Replacements in a nanobody against a WapI family immunity protein

The target is a WapI family immunity protein: MLFEVGVSNSEKLKIEIIGYEREATGEYYDDNWLSVKVSLSFGGFQGVFSAAFLTRDFHSFLPQLEQLYKSLKGTIKFETLEQQLEFTLTGDGKGNIELAGEAMDEAGPANLLKFYSSFDQTYLPSSISQLTKLCGKYPERGAL

The starting nanobody, numbered sequentially rather than by an antibody scheme: EVQLVESGGGLVQAGGSLRLSCVASGINISGLLMAWYRQPPGNERDWVATIYLEFAVYADSVKGRFTVSRDNAKNTLYLQMNSLEPEDTATYYCWDQAANIWGQGTLVTVSS

Computed backbone of the complex, before any changes:
């Protein structure tokens, strides 16, 4: 199951959800790690790495992404507990969206890729639809 | 207290249709992310469909046959199931993201 941000296969951040890392045990964090594959293509650079992100990293981003699409203004942020991936989307109020982010290929000291891209608001509905599907299929299990 | 109560399940022949209802209380479901799941006999619970604002998304196995919708005035989520097949036999559950709760389920049996 995919969540994508970008304009094309050569200018895109892609997160593929493999599934929950563990069977539910009743421990919030153990129950909410999703195994993911991250793919990046920006300019002359490409990267692929595996990570674990929390369900709430996706669930908390969906209303931010919807808000940006409706207002076209402000900065929203996707961030992860182990800081392997962070990015912002910034709208100028006129339909222009700037993507800025950074990724590490492993948790802890690792190779770092900073990436930048720009696109217009017409690319956001696809990302919202994908994230809506993801949030429905991978509910947050339990409460913190 | 938030509660979800599914209804509308029953026995139907292959090719038939059913509409499931999920009545919510204790929460206004307008615009919220809600989903339908199903659990076939002896199997795990599978995702079916999700609705959020104007977005409706479906599992590949039901796309084109099932439609998720809601009636805000009745505080009710629906699943319209058309062209039913024996493999659609399952207990159907609704789920609400905001409250993170599930209904009790409604059984759908599709006979060949």
């Amino acid at each position: 199951m995919l969540f994508e941000v970008g304009v094309s296969n050569s200018e895109k951040l892609k997160i593929e959800i493999i599934g929950y890392e563990r069977e539910a045990t009743g421990e919030y964090y153990d129950d909410n790690w999703l195994s993911v594959k991250v793919s990046l293509s920006f300019g002359g650079f490409q990267g692929v790495f595996s990570a674990a992100f929390l369900t709430r990293d996706f669930h908390s981003f969906l209303p931010q992404l919807e808000q940006l699409y409706k207002s076209l203004k402000g900065t929203i942020k996707f961030e992860t507990l182990e800081q392997q991936l962070e990015f912002t989307l910034t709208g100028d109020g006129k339909g222009n969206i700037e993507l800025a982010g950074e990724a590490m290929d492993e948790a802890g000291p690792a190779n770092l890729l900073k990436f930048y891209s720009s696109f217009d608001q017409t690319y956001l509905p696809s990302s919202i639809s994908q994230l809506t599907k993801l949030c429905g299929k991978y509910p947050e299990r339990g409460a913190l | 207290e938030v509660q979800l109560v599914e209804s509308g399940g029953g026995l139907v022949q292959a090719g038939g249709s059913l509409r499931l209802s999920c009545v919510a209380s204790g929460i206004n479901i307008s615009g919220l992310l809600m989903a339908w799941y199903r659990q076939p006999p002896g199997n795990e619970r599978d995702w079916v469909a999700t609705i959020y604002l104007e977005f409706a998304v479906y599992a590949d196995s039901v796309k084109g046959r099932f439609t998720v919708s809601r009636d805000n005035a009745k505080n009710t989520l629906y699943l319209q199931m058309n062209s039913l097949e024996p493999e659609d036999t399952a207990t159907y559950y609704c789920w609400d993201q905001a409250a993170n709760i599930w209904g009790q389920g409604t059984l759908v049996t599709v006979s060949s």

Every structure and every verdict on binding here comes from prediction, not measurement.

What happens with serine in place of the nanobody's Thr50 and lysine in place of Tyr52? Both sit in CDR2, with Thr50 against the target's Thr132 and Gly136, and Tyr52 against its Leu62, Glu66 and Thr132.

Result: The pair is predicted to be very damaging, and no reliable binding pose emerges. Losing a methyl group and an aromatic ring probably strips away packing, though neither replacement can be blamed alone.

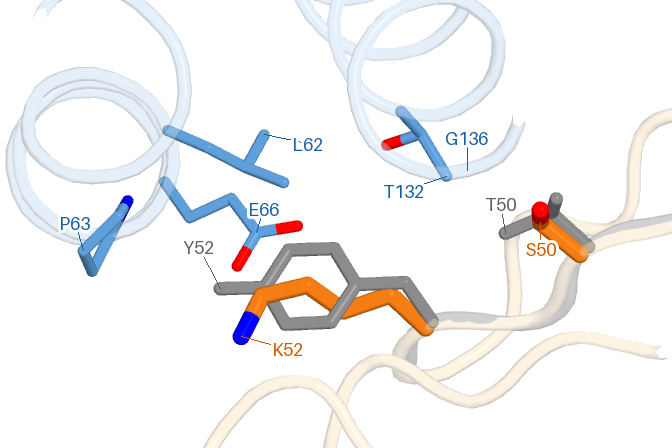
Serine and lysine in place of Thr50 and Tyr52, with old side chains gray, new ones orange, and target residues, including Leu62, Glu66 and Thr132, blue. Each close-up shows one of several predicted models, with close polar atoms joined by dashes; a bond that most other predictions lack is treated as absent in the text.

What about phenylalanine in place of Tyr52, which keeps the ring beside the target's Leu62, Glu66 and Thr132 but removes its hydroxyl?

Result: The modelled interaction gets weaker. Phe52 keeps those contacts and adds the target's Ile128, but the nanobody's framework residue Tyr37 loses a hydrogen bond to the target backbone at Lys137. The hydroxyl may suit this partly polar site.

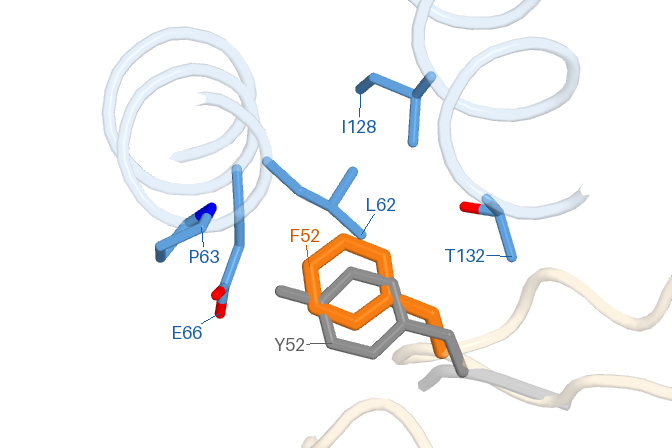
Phenylalanine in place of Tyr52, with target Leu62, Glu66, Ile128 and Thr132.

How does serine fare in place of Leu33, a CDR1 residue resting on the target's Thr132?

Result: It is predicted to be damaging. Ser33 only grazes the target's Glu66, and the nanobody shifts. CDR2 gains contacts with the target's Glu66 and Tyr69, while the nanobody's Tyr37 loses its hydrogen bonds to the target backbone at Gly136 and Lys137. Leucine's size and shape may help seat the nanobody.

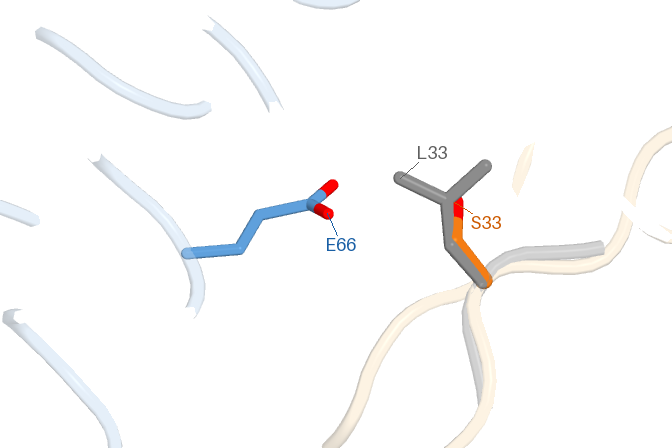
Serine in place of Leu33, with target Glu66 and the earlier nanobody overlaid on the mutant's pose.

What follows from threonine in place of Phe55 and asparagine in place of Gln97? Phe55, in CDR2, lies on the target's Ile128 and Ser129, and Gln97, in CDR3, hydrogen-bonds to its His59.

Result: The modelled interaction gets much weaker, with no dependable pose. The missing ring, the shorter amide side chain, or both could be responsible.

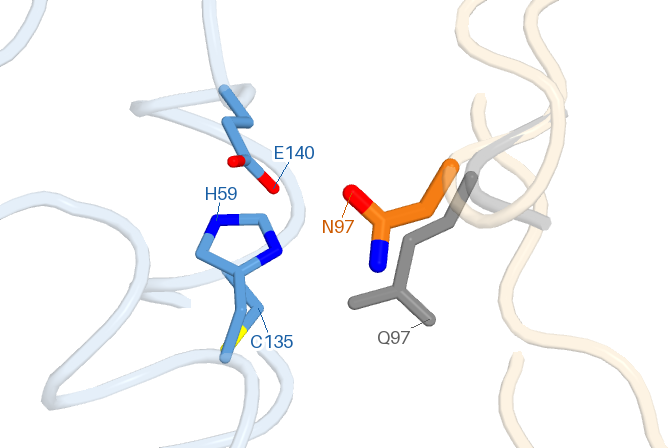
Asparagine in place of Gln97, overlaid on the earlier pose, with target His59, Cys135 and Glu140.

What does methionine do in place of Leu53, which meets the target's Glu66 from CDR2?

Result: The replacement is predicted to be advantageous, and this mutant takes over from the starting design as the current lead. Met53 still touches Glu66, and the nanobody's Val57 now reaches the target's Ser129. A side chain with more reach than leucine may lie more easily along the glutamate.

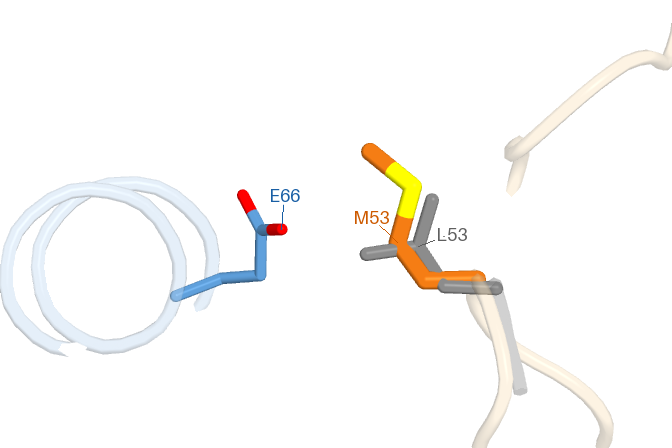
Methionine in place of Leu53, with target Glu66.

What about aspartate in place of Val57, the CDR2 residue against the target's Ser129, Thr132 and Lys133?

Result: This is predicted to be severely damaging, leaving no convincing pose. Despite the nearby lysine, burying a carboxylate against this helix probably costs more in lost hydration than it returns.

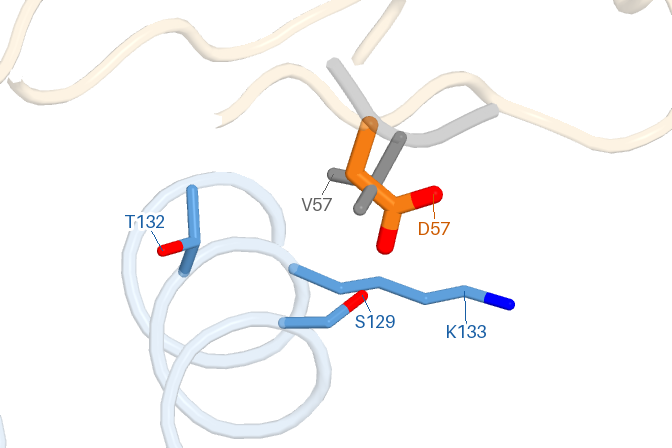
Aspartate in place of Val57, with target Ser129, Thr132 and Lys133.

What comes of histidine in place of Leu32, a CDR1 residue with no lasting target contact?

Result: The modelled interaction gets stronger, so His32 joins Met53 in the current lead. Histidine makes no consistent contact either, and the contacts do not explain the gain.

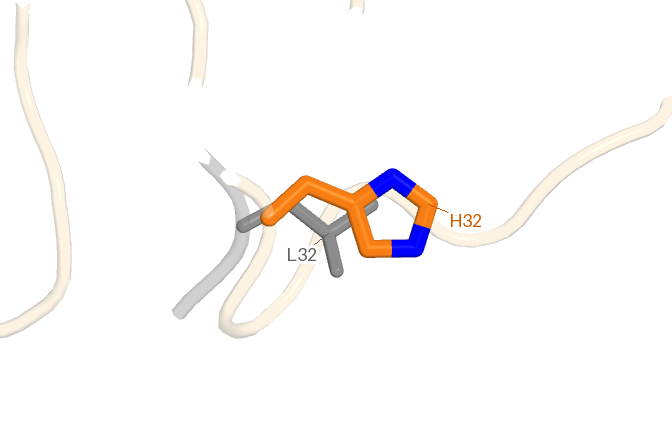
Histidine in place of Leu32, with no target residue near enough to draw.

How does the nanobody respond to isoleucine in place of Leu33 and glutamine in place of Tyr52? Leu33 now just brushes the target's Leu62, Thr132, Cys135 and Gly136, while Tyr52 presses on its Leu62 and Glu66.

Result: The modelled interaction becomes far weaker, and no trustworthy pose is found. Loss of the ring is a plausible cause, but isoleucine's different branching may also matter.

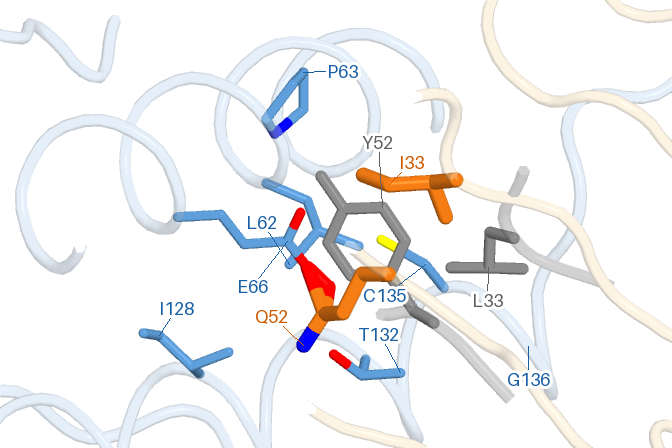
Isoleucine and glutamine in place of Leu33 and Tyr52, with target Leu62, Glu66, Thr132 and Cys135.

What about proline in place of Leu33 and isoleucine in place of Val57? Leu33 skims that same patch, and Val57 sits on the target's Ser129, Thr132 and Lys133.

Result: Together they are predicted to be highly damaging, and the mutant cannot be placed reliably. Proline may distort the backbone, or isoleucine may crowd the helix.

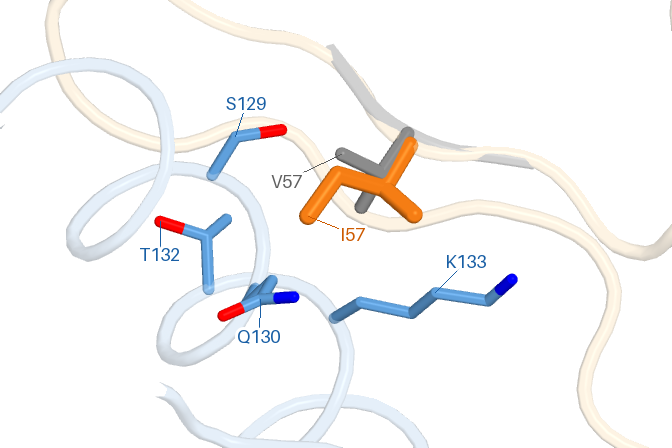
Isoleucine in place of Val57, overlaid on the earlier pose, with target Ser129, Thr132 and Lys133.

What happens with phenylalanine in place of Leu33 and isoleucine in place of Phe55? Leu33 has only its light contacts, whereas Phe55 covers the target's Pro125, Ile128 and Ser129.

Result: The modelled interaction weakens greatly. Phe33 sits closely against the target's Leu62, Thr132, Cys135 and Gly136, but Ile55 makes only glancing contacts, and the nanobody's Thr50 and Tyr52 lose packing. Extra bulk at 33 may displace its neighbours, or the ring at 55 may be missed.

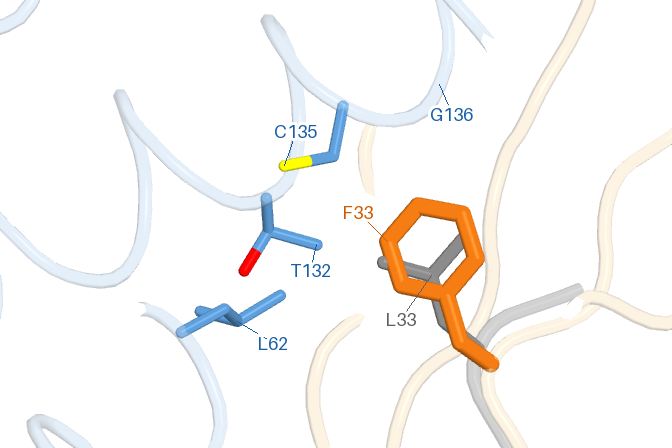
Phenylalanine in place of Leu33, with target Leu62, Thr132, Cys135 and Gly136.

How does leucine fare in place of Ala56, a CDR2 residue with no lasting target contact?

Result: It is predicted to be tolerated, changing little, and the current lead keeps alanine. Leu56 does not engage the target either, which probably explains why.

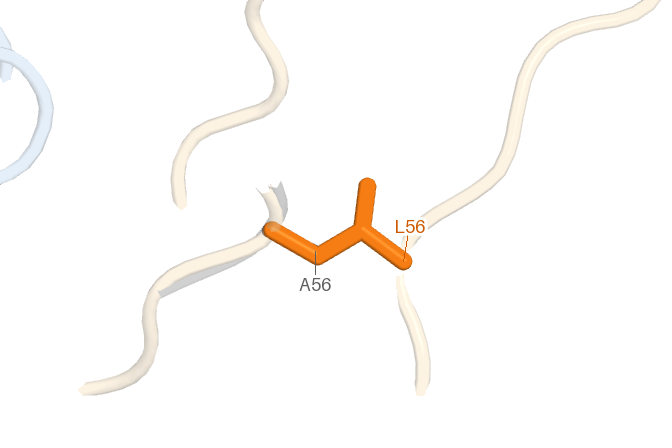
Leucine in place of Ala56, with no target residue near enough to draw.

What if leucine in place of Ala56 comes with phenylalanine in place of Met53, which touches the target's Glu66?

Result: The combination is predicted to be advantageous, and both replacements enter the current lead. Phe53 lies on Glu66, while Leu56 still has no steady contact. The nanobody's Glu54 is no longer close to the like-charged Glu66, although its Glu44 nears the target's Glu23 and its Asn100 loses a hydrogen bond to the target backbone at Glu140. Since Leu56 alone is neutral, Phe53 probably drives the gain, perhaps by offering a broader packing surface.

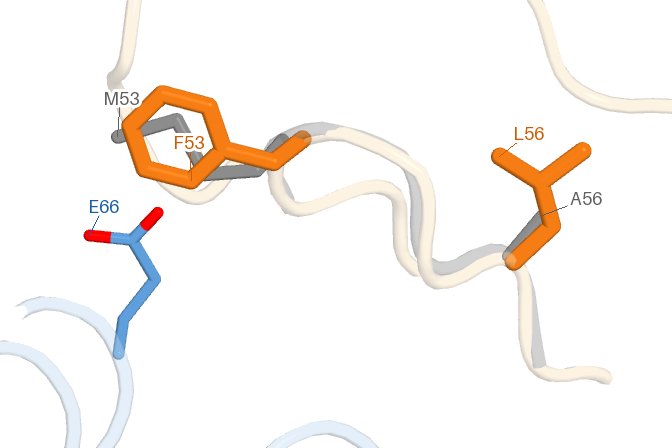
Phenylalanine and leucine in place of Met53 and Ala56, with target Glu66.

What does aspartate do in place of Tyr52, whose ring rests on the target's Leu62 and Glu66?

Result: The modelled interaction gets much weaker. Asp52 gives up that packing and brings a negative charge near Glu66, and the nanobody's Glu54 loses its salt bridge to the target's Lys70. Repulsion likely compounds the loss of the ring.

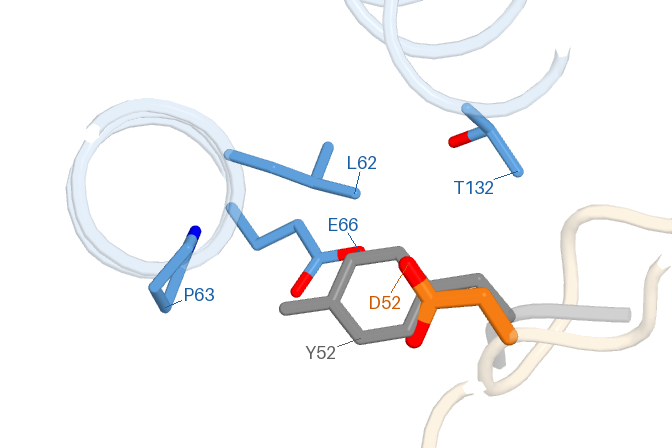
Aspartate in place of Tyr52, with target Leu62, Glu66 and Thr132.

What about tryptophan in place of Tyr58, a CDR2 residue that grazes the target's Lys133?

Result: The modelled interaction stays about the same, and the replacement is not kept. Trp58 also only grazes Lys133, though the nanobody's Trp95 gains contact with the target's His59. Position 58 seems too peripheral for a larger ring to matter.

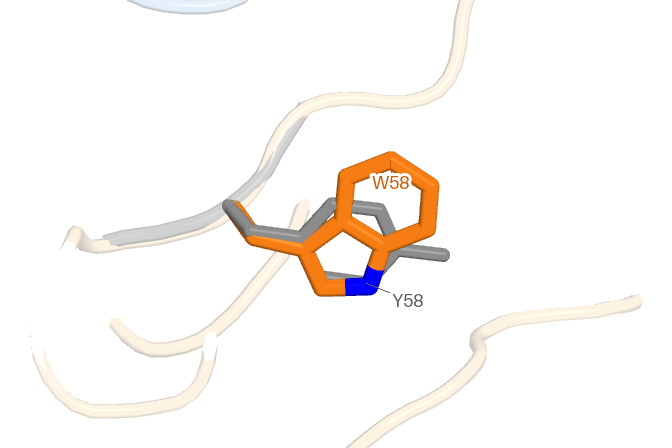
Tryptophan in place of Tyr58, with no target residue near enough to draw.

How does histidine fare in place of Tyr52, offering a smaller ring to the target's Leu62 and Glu66?

Result: It is predicted to be very damaging. His52 touches and hydrogen-bonds to Glu66 but leaves Leu62, and the nanobody's Trp47 loses contact with the target's Lys137. A new hydrogen bond apparently cannot make up for a large ring spanning both residues.

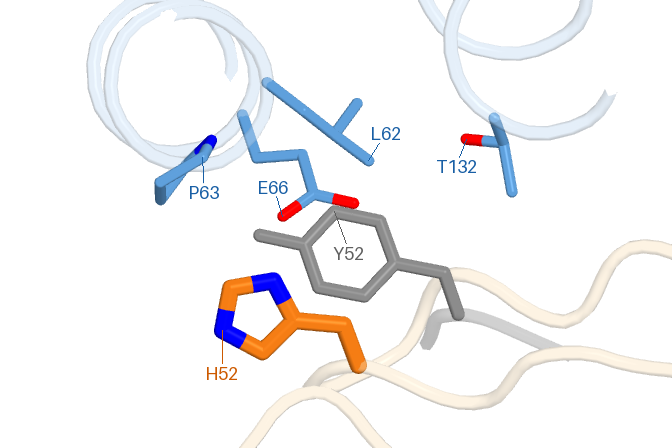
Histidine in place of Tyr52, with target Leu62, Glu66 and Thr132.

What follows from tyrosine in place of Glu54, the CDR2 residue forming a salt bridge with the target's Lys70?

Result: The modelled interaction gets weaker. Tyr54 finds no lasting partner on the target, so the lost charge pair is the likely reason.

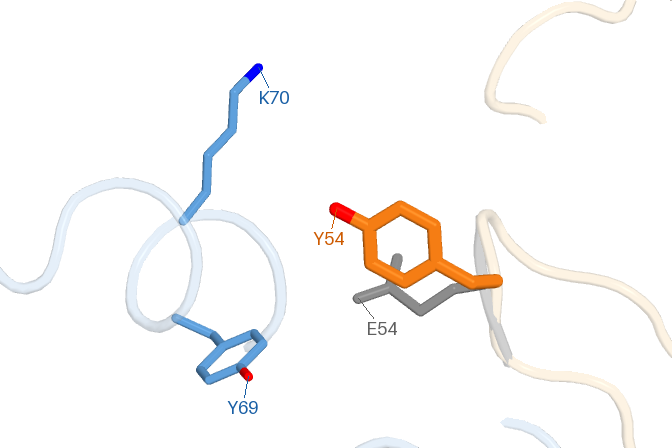
Tyrosine in place of Glu54, with target Tyr69 and Lys70.

What does leucine do in place of Phe55, whose ring now lies against the target's Tyr69, Pro125, Ile128 and Ser129?

Result: The replacement is predicted to be highly damaging. Leu55 keeps only Ile128, while the nanobody's Thr50 and Val57 come away from the target's Thr132 and its Glu54 loses the salt bridge to Lys70. Being hydrophobic seems insufficient here, and the broad ring probably both covers this patch and holds the rest of CDR2 in position.

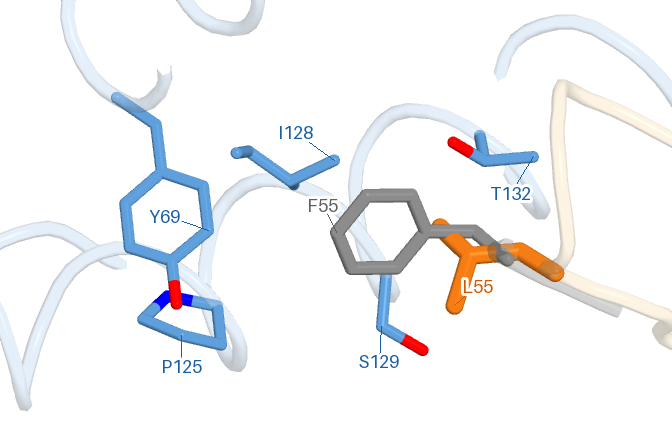
Leucine in place of Phe55, with target Tyr69, Pro125, Ile128, Ser129 and Thr132.

What happens with leucine in place of Phe53 and asparagine in place of Val57? Phe53 lies on the target's Glu66, and Val57 on its Thr132 and Lys133.

Result: This mutant is predicted to be damaging. Leu53 still meets Glu66, while Asn57 hydrogen-bonds to the target's Ser129 and keeps Lys133 but leaves Thr132. The earlier mutants suggest that returning to leucine costs something, so asparagine's share is unclear.

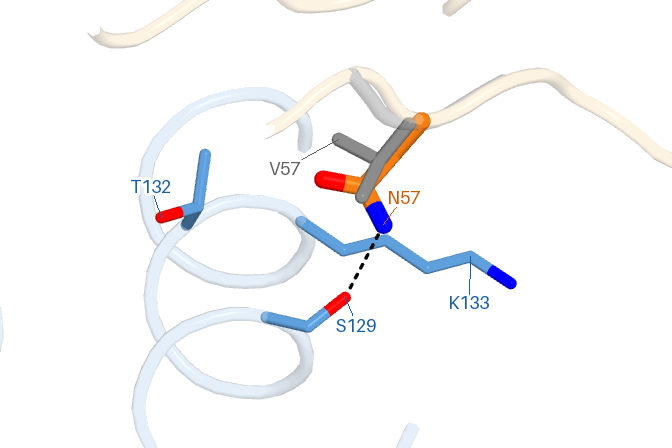
Asparagine in place of Val57, with target Ser129, Thr132 and Lys133.

The best design overall has histidine in place of Leu32, phenylalanine in place of Leu53 and leucine in place of Ala56. Its modelled interaction is far stronger than that of the starting nanobody, and its interface is predicted with confidence.

Its sequence is: EVQLVESGGGLVQAGGSLRLSCVASGINISGHLMAWYRQPPGNERDWVATIYFEFLVYADSVKGRFTVSRDNAKNTLYLQMNSLEPEDTATYYCWDQAANIWGQGTLVTVSS

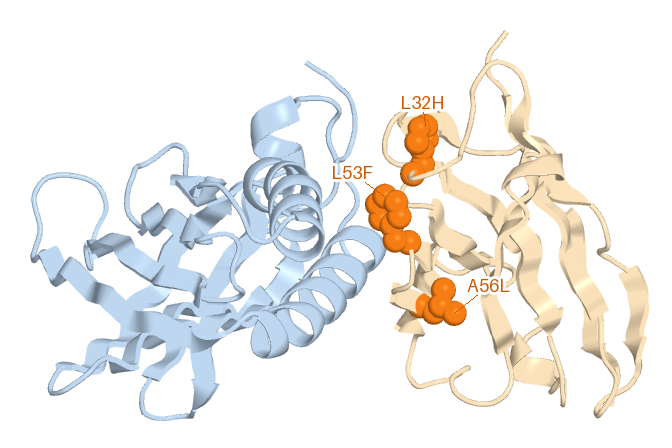
The whole final complex, with the target pale blue, the nanobody pale orange, and the side chains that differ from the start as orange spheres.

What does this target want from a binder? The predictions favor a CDR2 that lays aromatic rings on the target's helices. Tyr52 spans the target's Leu62 and Glu66, and even phenylalanine falls short there. Phe55 covers the target's Tyr69, Pro125, Ile128 and Ser129, and every mutant lacking that ring fares much worse. Between them, the predictions favor a large hydrophobic side chain at 53, with phenylalanine apparently the best of those tried, and glutamate at 54 to pair with the target's Lys70. They also favor keeping Leu33 and Val57 as modest hydrophobic contacts on the target's Thr132, and histidine at 32 for reasons the contacts do not reveal.

The rest of the modelled interface comes from the nanobody's Trp47 and Thr50 on the target helix around Thr132 to Lys137, Trp95 on the target's Pro139, and hydrogen bonds from Gln97 to the target's His59 and from Tyr37 and Asn100 to the target backbone. None of these is replaced on its own, so their separate worth is unknown. Positions 56 and 58 tolerate the larger side chains tried. The predictions argue against aspartate at 52 or 57, smaller side chains at 52 or 55, serine at 33, and giving up the charge pair at 54.